Side-chain replacements in a minibinder against a SprT-like domain

The starting design is an 84-residue minibinder, modelled against a SprT-like domain-containing protein from the Microgenomates group.

Target sequence: MRTNLYLSKRLDSIWENRFFDVPRKNKIDIRFGRAANYRFGSIRYCYNDRSVRITINGRFQDEKYPDDIIDHTISHELCHYAHGFPTPGPRLSRYPHRGGIIDKEMTKRGLGHLITFYKSWVKAYIKSI

Starting design: MKTEEERAEALNEKVREIFREVVPEGSPLVLRARFDEDDGEPVVEIAGPDGSRRLRLLDVSDADFLEFARIFIEAAQARLEAAQ

Backbone model:
Amino acid sequence: MRTNLYLSKRLDSIWENRFFDVPRKNKIDIRFGRAANYRFGSIRYCYNDRSVRITINGRFQDEKYPDDIIDHTISHELCHYAHGFPTPGPRLSRYPHRGGIIDKEMTKRGLGHLITFYKSWVKAYIKSI
Amino acid sequence: MKTEEERAEALNEKVREIFREVVPEGSPLVLRARFDEDDGEPVVEIAGPDGSRRLRLLDVSDADFLEFARIFIEAAQARLEAAQ
């Protein structure tokens, strides 16, 4: 079963290799959360200590799920962080730049293979559950 | 330029069109295409005899969301048919 240390190592690797231009202005925590059908990850600001927490779907602790869905989820949340979410400062854009904007950001950063994987994998995943 | 509410309602109407294409009239399946109360993201819910299932994907393009919604609806119909 995957651990939070596994997540931290993958986060650091992705950040160093693809998000090196994005400063870590906050303490960054990453962990597995609740098992969920469709919410693969989230990112939130913790006001108590001004940290940022990335939470990965607890379902993905099972090693039968591919590393690439975890990497896609981490990269997706890092794109939000790069755009100024969820910290209190200025945001990159107002409502609503859902969909497409994160894929464009990931593609720009050389992560297009994770997008290709995600779209194919999610179709099979939807059918299996 | 469309407002977020107008975009989301147009998207939900397209989901309803897909449901009508895939699921026969008189089916026990009930579609609910709506906004998530907390973050305003589109949600597709299908209720049937064995309970309900919910599709909610963050930050996908409208085209991708509709493609995933079609697969989700088709899977629900296939499960109903397999249970008969």
């Amino acid at each position: 079963m995957r651990t939070n240390l596994y997540l931290s190592k993958r986060l650091d690797s992705i950040w160093e290799n693809r998000f090196f231009d994005v400063p870590r202005k906050n303490k960054i925590d990453i962990r597995f959360g609740r098992a969920a059908n469709y919410r693969f990850g989230s990112i939130r600001y913790c006001y108590n200590d001004r940290s940022v927490r990335i939470t990965i779907n607890g379902r993905f602790q099972d090693e039968k799920y591919p590393d690439d869905i975890i990497d896609h989820t981490i990269s997706h949340e890092l794109c939000h962080y790069a755009h100024g979410f969820p910290t209190p400062g200025p945001r990159l854009s107002r409502y609503p730049h859902r969909g497409g904007i994160i894929d464009k950001e990931m593609t720009k950063r050389g992560l297009g293979h994770l997008i290709t994987f995600y779209k194919s994998w999610v179709k099979a995943y939807i059918k299996s559950i | 330029m469309k407002t977020e509410e107008e975009r989301a309602e147009a998207l939900n109407e397209k989901v309803r069109e897909i449901f009508r294409e895939v699921v026969p009239e008189g089916s026990p399946l009930v579609l609910r295409a709506r906004f998530d109360e907390d973050d305003g993201e589109p949600v597709v819910e299908i209720a049937g005899p064995d309970g309900s299932r919910r599709l909610r994907l963050l930050d996908v393009s409208d085209a991708d969301f509709l493609e995933f919604a079609r697969i989700f609806i088709e899977a629900a119909q296939a499960r109903l048919e397999a249970a008969q």

The binder's second helix lies against a target helix, with F68, I71 and F72 covering a surface formed by target K119, V122, K123, I126 and K127 and the loop residue Y38. Binder L55, in the third strand, also meets target Y38 and I126, while the following loop reaches target H76 and Y118. Binder E4, D64 and E67 form salt bridges with target R98, K119 and K123 respectively, and binder R79 hydrogen-bonds to the backbone of target I129.

All structures and binding effects described here are computed predictions, not experimental findings. Each design makes its replacements in the running best and is compared with it.

1. Scoring of R54->S/L55->S places its predicted binding below that of the running best. In the binder's third strand, R54 only grazes target Y38, whereas L55 rests against Y38 and I126. The variant cannot be placed reliably on the target. Loss of leucine's nonpolar bulk is a plausible cause, although the two replacements are not separated.

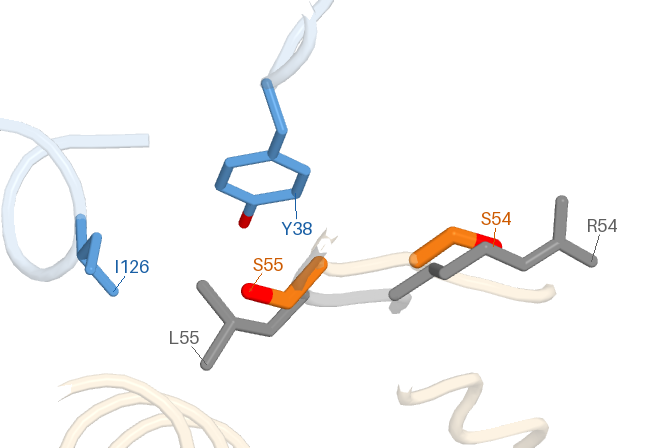
Close-up of R54->S/L55->S with target Y38 and I126, showing old side chains in gray, new ones in orange and target residues in blue. Only one of the repeated predictions is pictured each time, with dashes for its possible hydrogen bonds; the discussion ignores those that don't recur across predictions.

2. For the F68->L/R79->I variant, predicted affinity falls sharply. Both positions are in the second helix, where F68 spans target K119, V122, K123 and I126 and R79 bonds to the target backbone. Leucine lacks the broad ring and isoleucine cannot donate that hydrogen bond. Either loss could explain why the model finds no dependable binding arrangement.

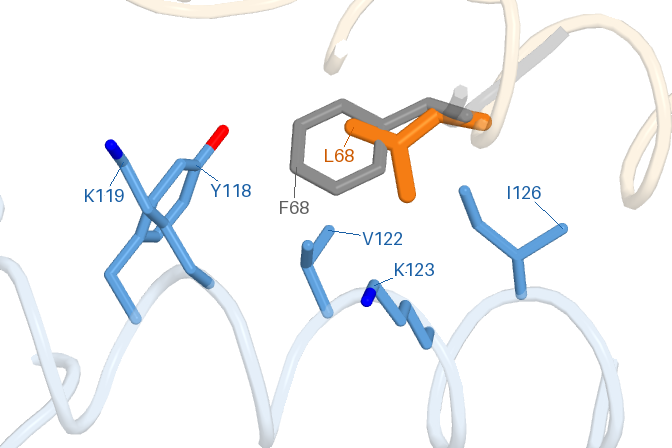
Close-up of F68->L with target Y118, K119, V122, K123 and I126.

3. E4->K/R79->N appears strongly detrimental to predicted binding. Lysine puts a positive charge in the first helix where glutamate paired with target R98, and asparagine may be too short to reach the backbone of target I129. The variant's placement is uncertain, and the blame cannot be divided. The starting design remains the running best.

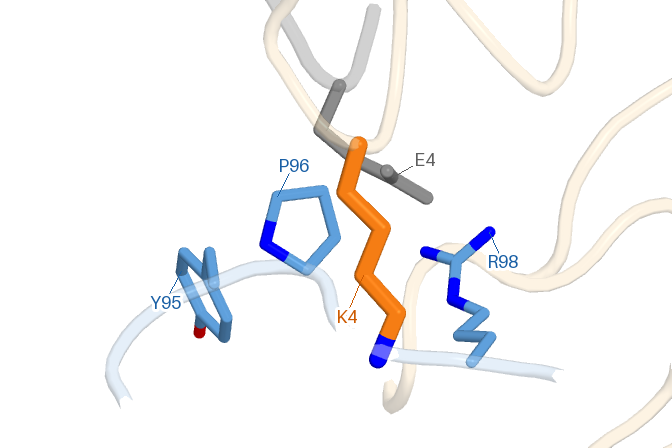
Close-up of E4->K, with the variant laid onto the earlier design's pose, showing target Y95, P96 and R98.

4. Scoring of I71->V puts its modelled binding above that of the running best. Although one carbon smaller, valine keeps the second helix's contacts with target K123, I126 and K127. Binder F68 gains contact with target Y118, while binder F72 loses target Y38. The smaller side chain may let the helix settle more favorably, and the replacement is carried forward.

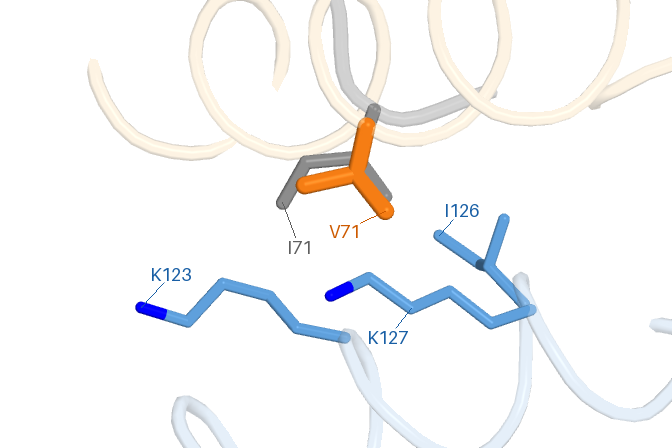
Close-up of I71->V with target K123, I126 and K127.

5. For the R7->K/E67->K variant, computed affinity drops steeply. Binder R7, in the first helix, lies near the similarly charged target R98, and lysine preserves that charge. At position 67, lysine reverses the charge of a residue that lay against target K123 and formed a salt bridge with it. Repulsion there is a likely contributor, but the variant has no reliable docked structure to confirm it.

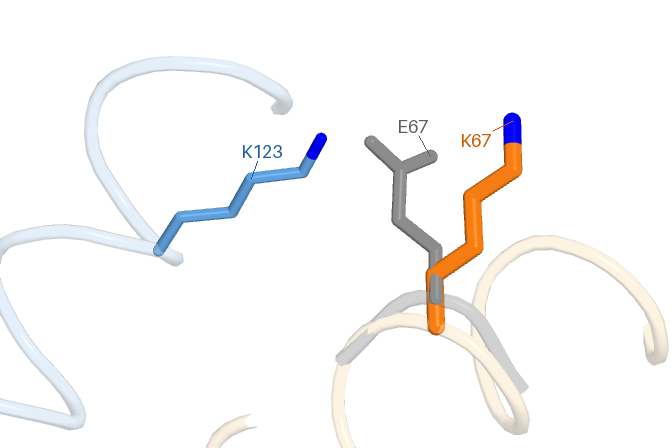
Close-up of E67->K with target K123.

6. R34->F/L58->Q appears beneficial to predicted binding. Position 34, in the first strand, has no consistent target contact with either side chain. In the loop, L58 lay against target R39, whereas glutamine only brushes R39, G41 and H76. Elsewhere, binder A8 and F35 gain target Y95 and binder L57 gains target F40, while the salt bridge from binder E4 to target R98 disappears. The benefit may come from this indirect repacking, with neither replacement individually credited. Both enter the running best.

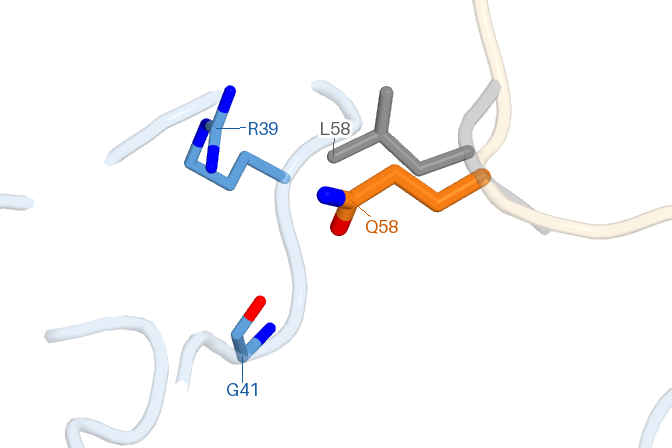
Close-up of L58->Q with target R39 and G41.

7. Scoring of G40->D leaves predicted binding about level with the running best. This second-strand glycine skims target R91, R94 and P96, and aspartate instead skims R98 without forming a salt bridge. Binder A8 loses target Y95, but binder R56 is no longer close to the like-charged target R39. These effects may offset each other, and the replacement is not kept.

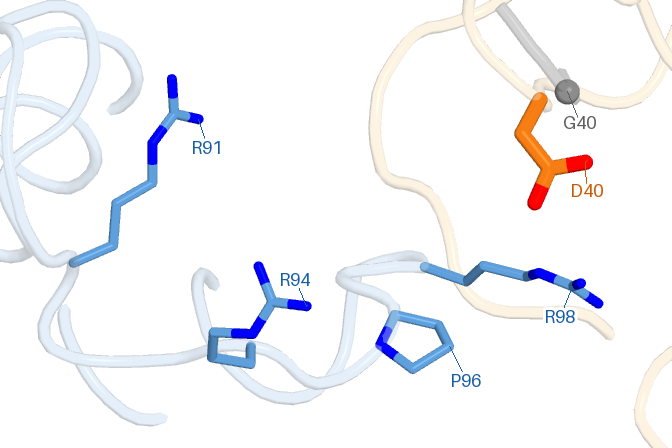
Close-up of G40->D with target R91, R94, P96 and R98.

8. For the F68->I variant, expected affinity falls by a large margin. The phenylalanine ring reaches target Y118, K119, V122, K123 and I126, of which isoleucine retains only V122. Binder L55, L57 and E67 also lose packing against target I126, F40 and K123 respectively, although binder F72 regains target Y38. Hydrophobicity alone is apparently insufficient here, and a broad, flat ring seems to support the surrounding interface.

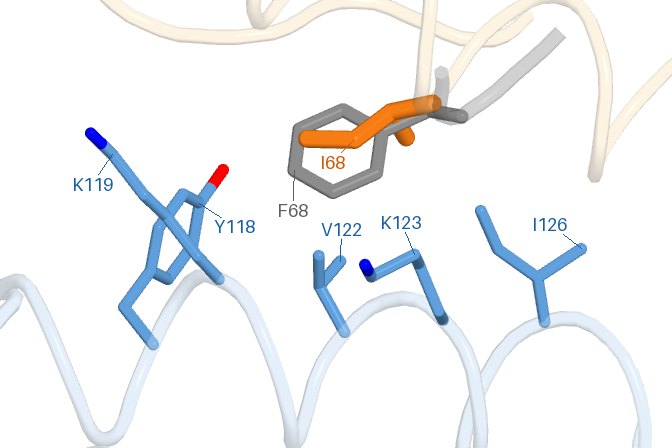
Close-up of F68->I with target Y118, K119, V122, K123 and I126.

9. F35->W/Q58->P appears detrimental to modelled binding. In the first strand, tryptophan keeps phenylalanine's contact with target Y95 and adds R94. Proline retains only a faint contact with target R39, giving up G41 and H76. Binder E41 gains a salt bridge to target R39, but binder L57 loses target F40. Proline may constrain the loop unfavorably, though the larger ring could also be responsible.

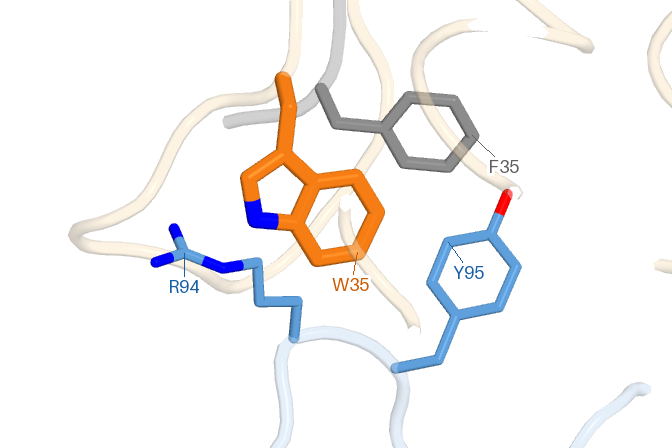
Close-up of F35->W with target R94 and Y95.

10. Scoring of E37->D/E67->Q ranks its predicted binding below that of the running best. The loop residue E37 makes a backbone hydrogen bond with target R91, and aspartate holds no lasting contact. Glutamine at position 67 is similar in size to glutamate but neutral, so it loses the salt bridge and scarcely meets target K123. Both lost polar interactions may contribute.

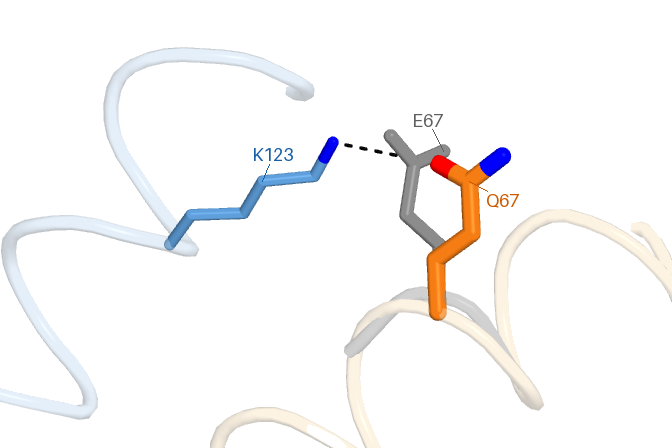
Close-up of E67->Q with target K123.

11. For the E41->S/V71->I variant, predicted affinity falls. Serine gives up the slight contact between second-strand E41 and target R98. Isoleucine meets the same target residues as valine, K123, I126 and K127, but binder F72 returns to target Y38 and binder F68 loses target K119. The result agrees with the preference for valine in design 4, although the serine may share responsibility.

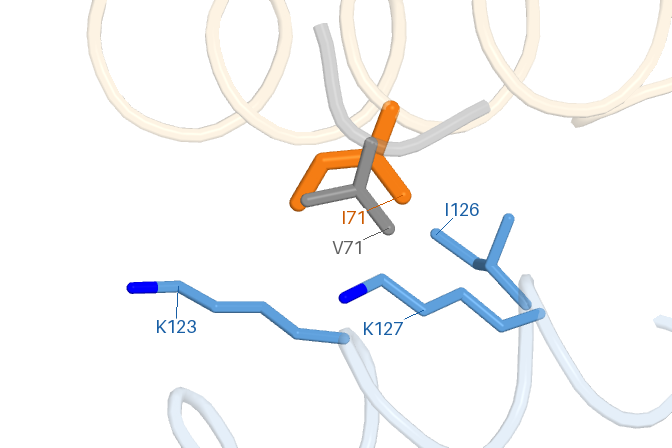
Close-up of V71->I with target K123, I126 and K127.

12. L57->A appears highly detrimental to computed binding. This loop leucine fits against target Y38, F40 and V122, bridging a target loop and helix. Alanine keeps none of these contacts, and binder F68 also loses target K119. A methyl group presumably leaves this hydrophobic patch unfilled.

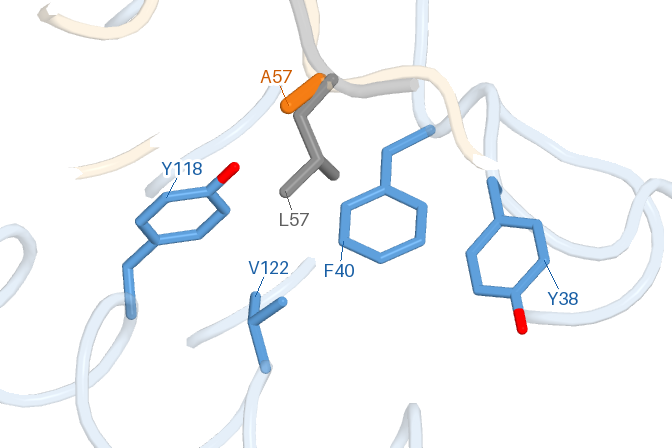
Close-up of L57->A with target Y38, F40, Y118 and V122.

13. Scoring of V60->Q places its expected binding below that of the running best. Both side chains only graze target Y118 from the binder's loop, so the explanation probably lies elsewhere. Binder D59 loses its hydrogen bond to target H76, F68 loses target I126, and A8 loses target Y95. New contacts from binder Q58 to target H76 and from F72 to target Y38 apparently do not compensate. Valine may help to position the loop.

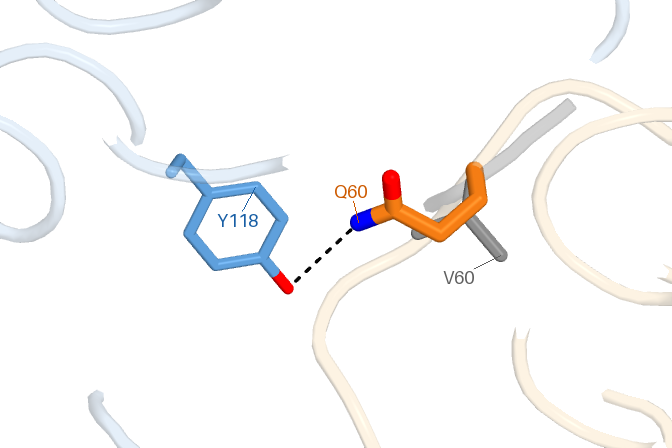
Close-up of V60->Q with target Y118.

14. For the E5->W/D39->K variant, modelled affinity stays roughly level. Tryptophan loses the contact that first-helix E5 makes with target Y95. The loop residue D39 lightly touches target R39, R91 and P96, and lysine brings a like charge near R39, while binder R56 sheds its own such encounter. One repulsion may simply replace another, and neither replacement is retained.

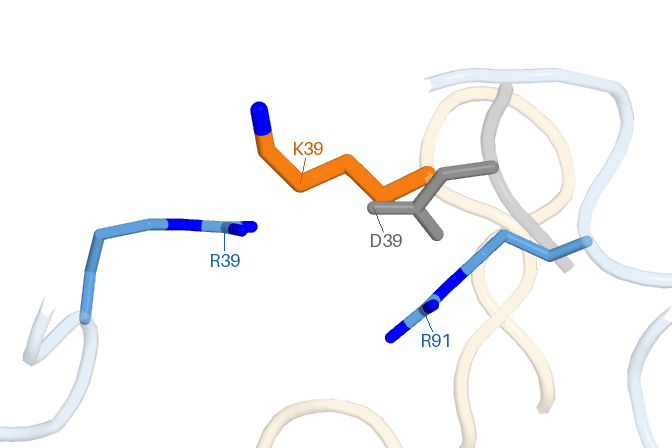
Close-up of D39->K with target R39 and R91.

15. L55->N appears severely detrimental to predicted binding. Asparagine still meets target Y38 but loses I126, the binder shifts on the target, and binder A8 leaves target Y95. An amide of about leucine's size seems a poor partner for this nonpolar surface, consistent with the serine-containing variant in design 1.

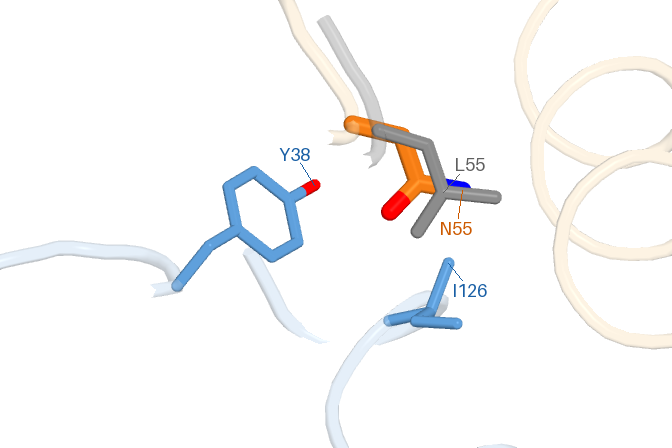
Close-up of L55->N with target Y38 and I126.

16. Scoring of V30->S/F68->Y puts its predicted binding above that of the running best. Position 30, in the first strand, has no stable target contact before or after. Tyrosine preserves the ring's contacts with target Y118, V122, K123 and I126, though not K119. Its hydroxyl may suit the polar edge of this surface, but the contacts do not explain the gain, and the serine may contribute indirectly. Both are carried forward.

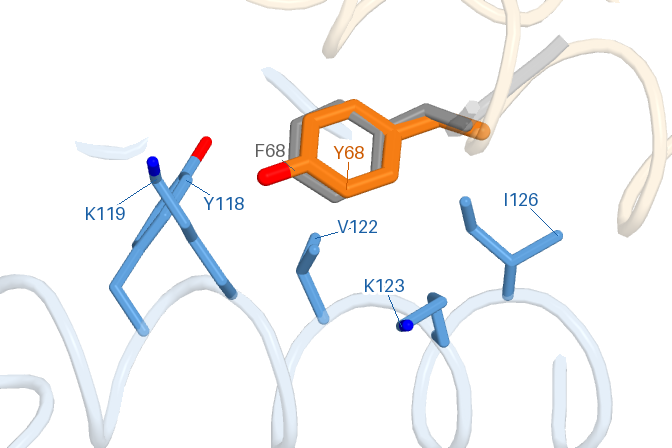
Close-up of F68->Y with target Y118, K119, V122, K123 and I126.

17. For the F35->W variant, computed affinity declines. Tryptophan meets target Y95 just as phenylalanine does. Binder E4 recovers its salt bridge to target R98, but binder R7 also approaches that positive residue. The contacts give no clear cause, although the result suggests that tryptophan contributed to the decline in design 9.

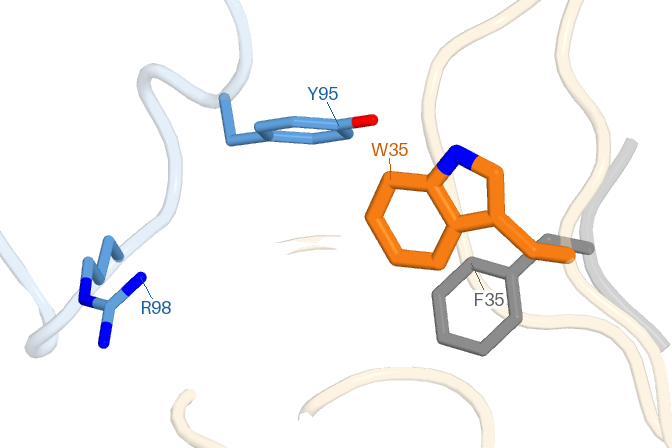
Close-up of F35->W with target Y95 and R98.

18. D39->E/L57->K appears markedly detrimental to modelled binding. In the running best, binder D39 forms a salt bridge with target R39, which glutamate preserves. Lysine abandons target Y38, F40 and V122 and only brushes H97, while binder F35 loses target Y95 and L55 loses target Y38. New contacts from binder E41, R53 and R56, to target R39, I129 and Y38 respectively, do not rescue the design. Given design 12, losing the leucine is the more probable cause.

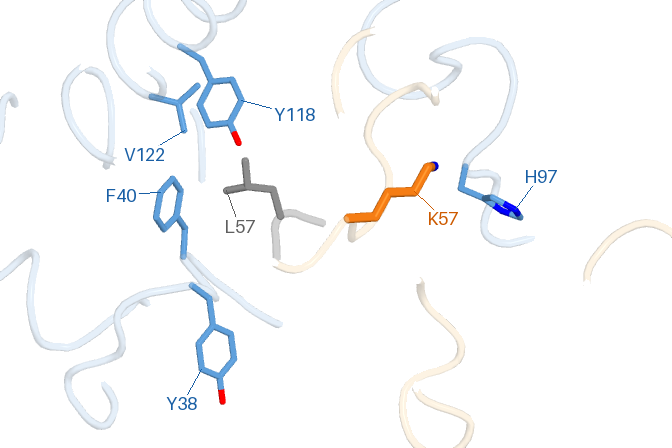
Close-up of L57->K with target Y38, F40, H97, Y118 and V122.

The best design overall is design 16, carrying V30->S/R34->F/L58->Q/F68->Y/I71->V. Its interface is modelled with confidence, and its predicted binding is far better than that of the starting design.

Final design: MKTEEERAEALNEKVREIFREVVPEGSPLSLRAFFDEDDGEPVVEIAGPDGSRRLRLQDVSDADFLEYARVFIEAAQARLEAAQ

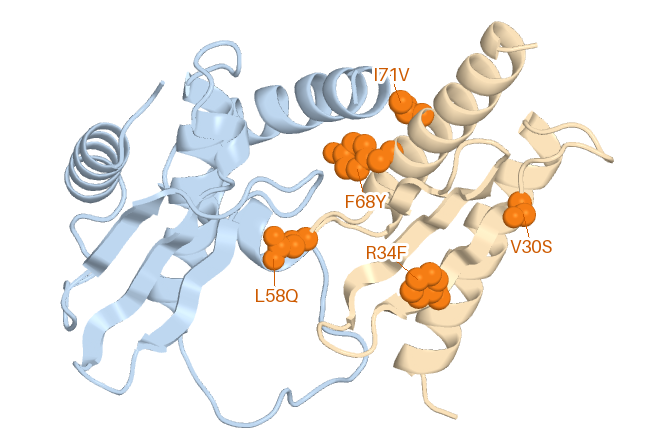
The final complex, with the target in pale blue, the binder in pale orange and the side chains that differ from the start as orange spheres.

The predictions favor a binder that covers the target's hydrophobic surface at Y38, F40, Y118, V122 and I126. Binder positions 55, 57 and 68 carry this interface, with leucine at the first two and an aromatic ring at the third, tyrosine in the best design. Valine is preferred to isoleucine at 71 and to glutamine at 60, and phenylalanine to tryptophan at 35, against target Y95.

Around this core, the predictions support keeping acidic side chains at binder 64 and 67, near target K119 and K123, aspartate at 59 for target H76 and H80, and arginine at 79 for the backbone of target I129. This evidence is weaker, since 59 and 64 are never replaced and 67 and 79 only alongside other positions. The modelled results argue against small or polar residues at 55 and 57, aliphatic residues at 68, and a positive charge facing target K123.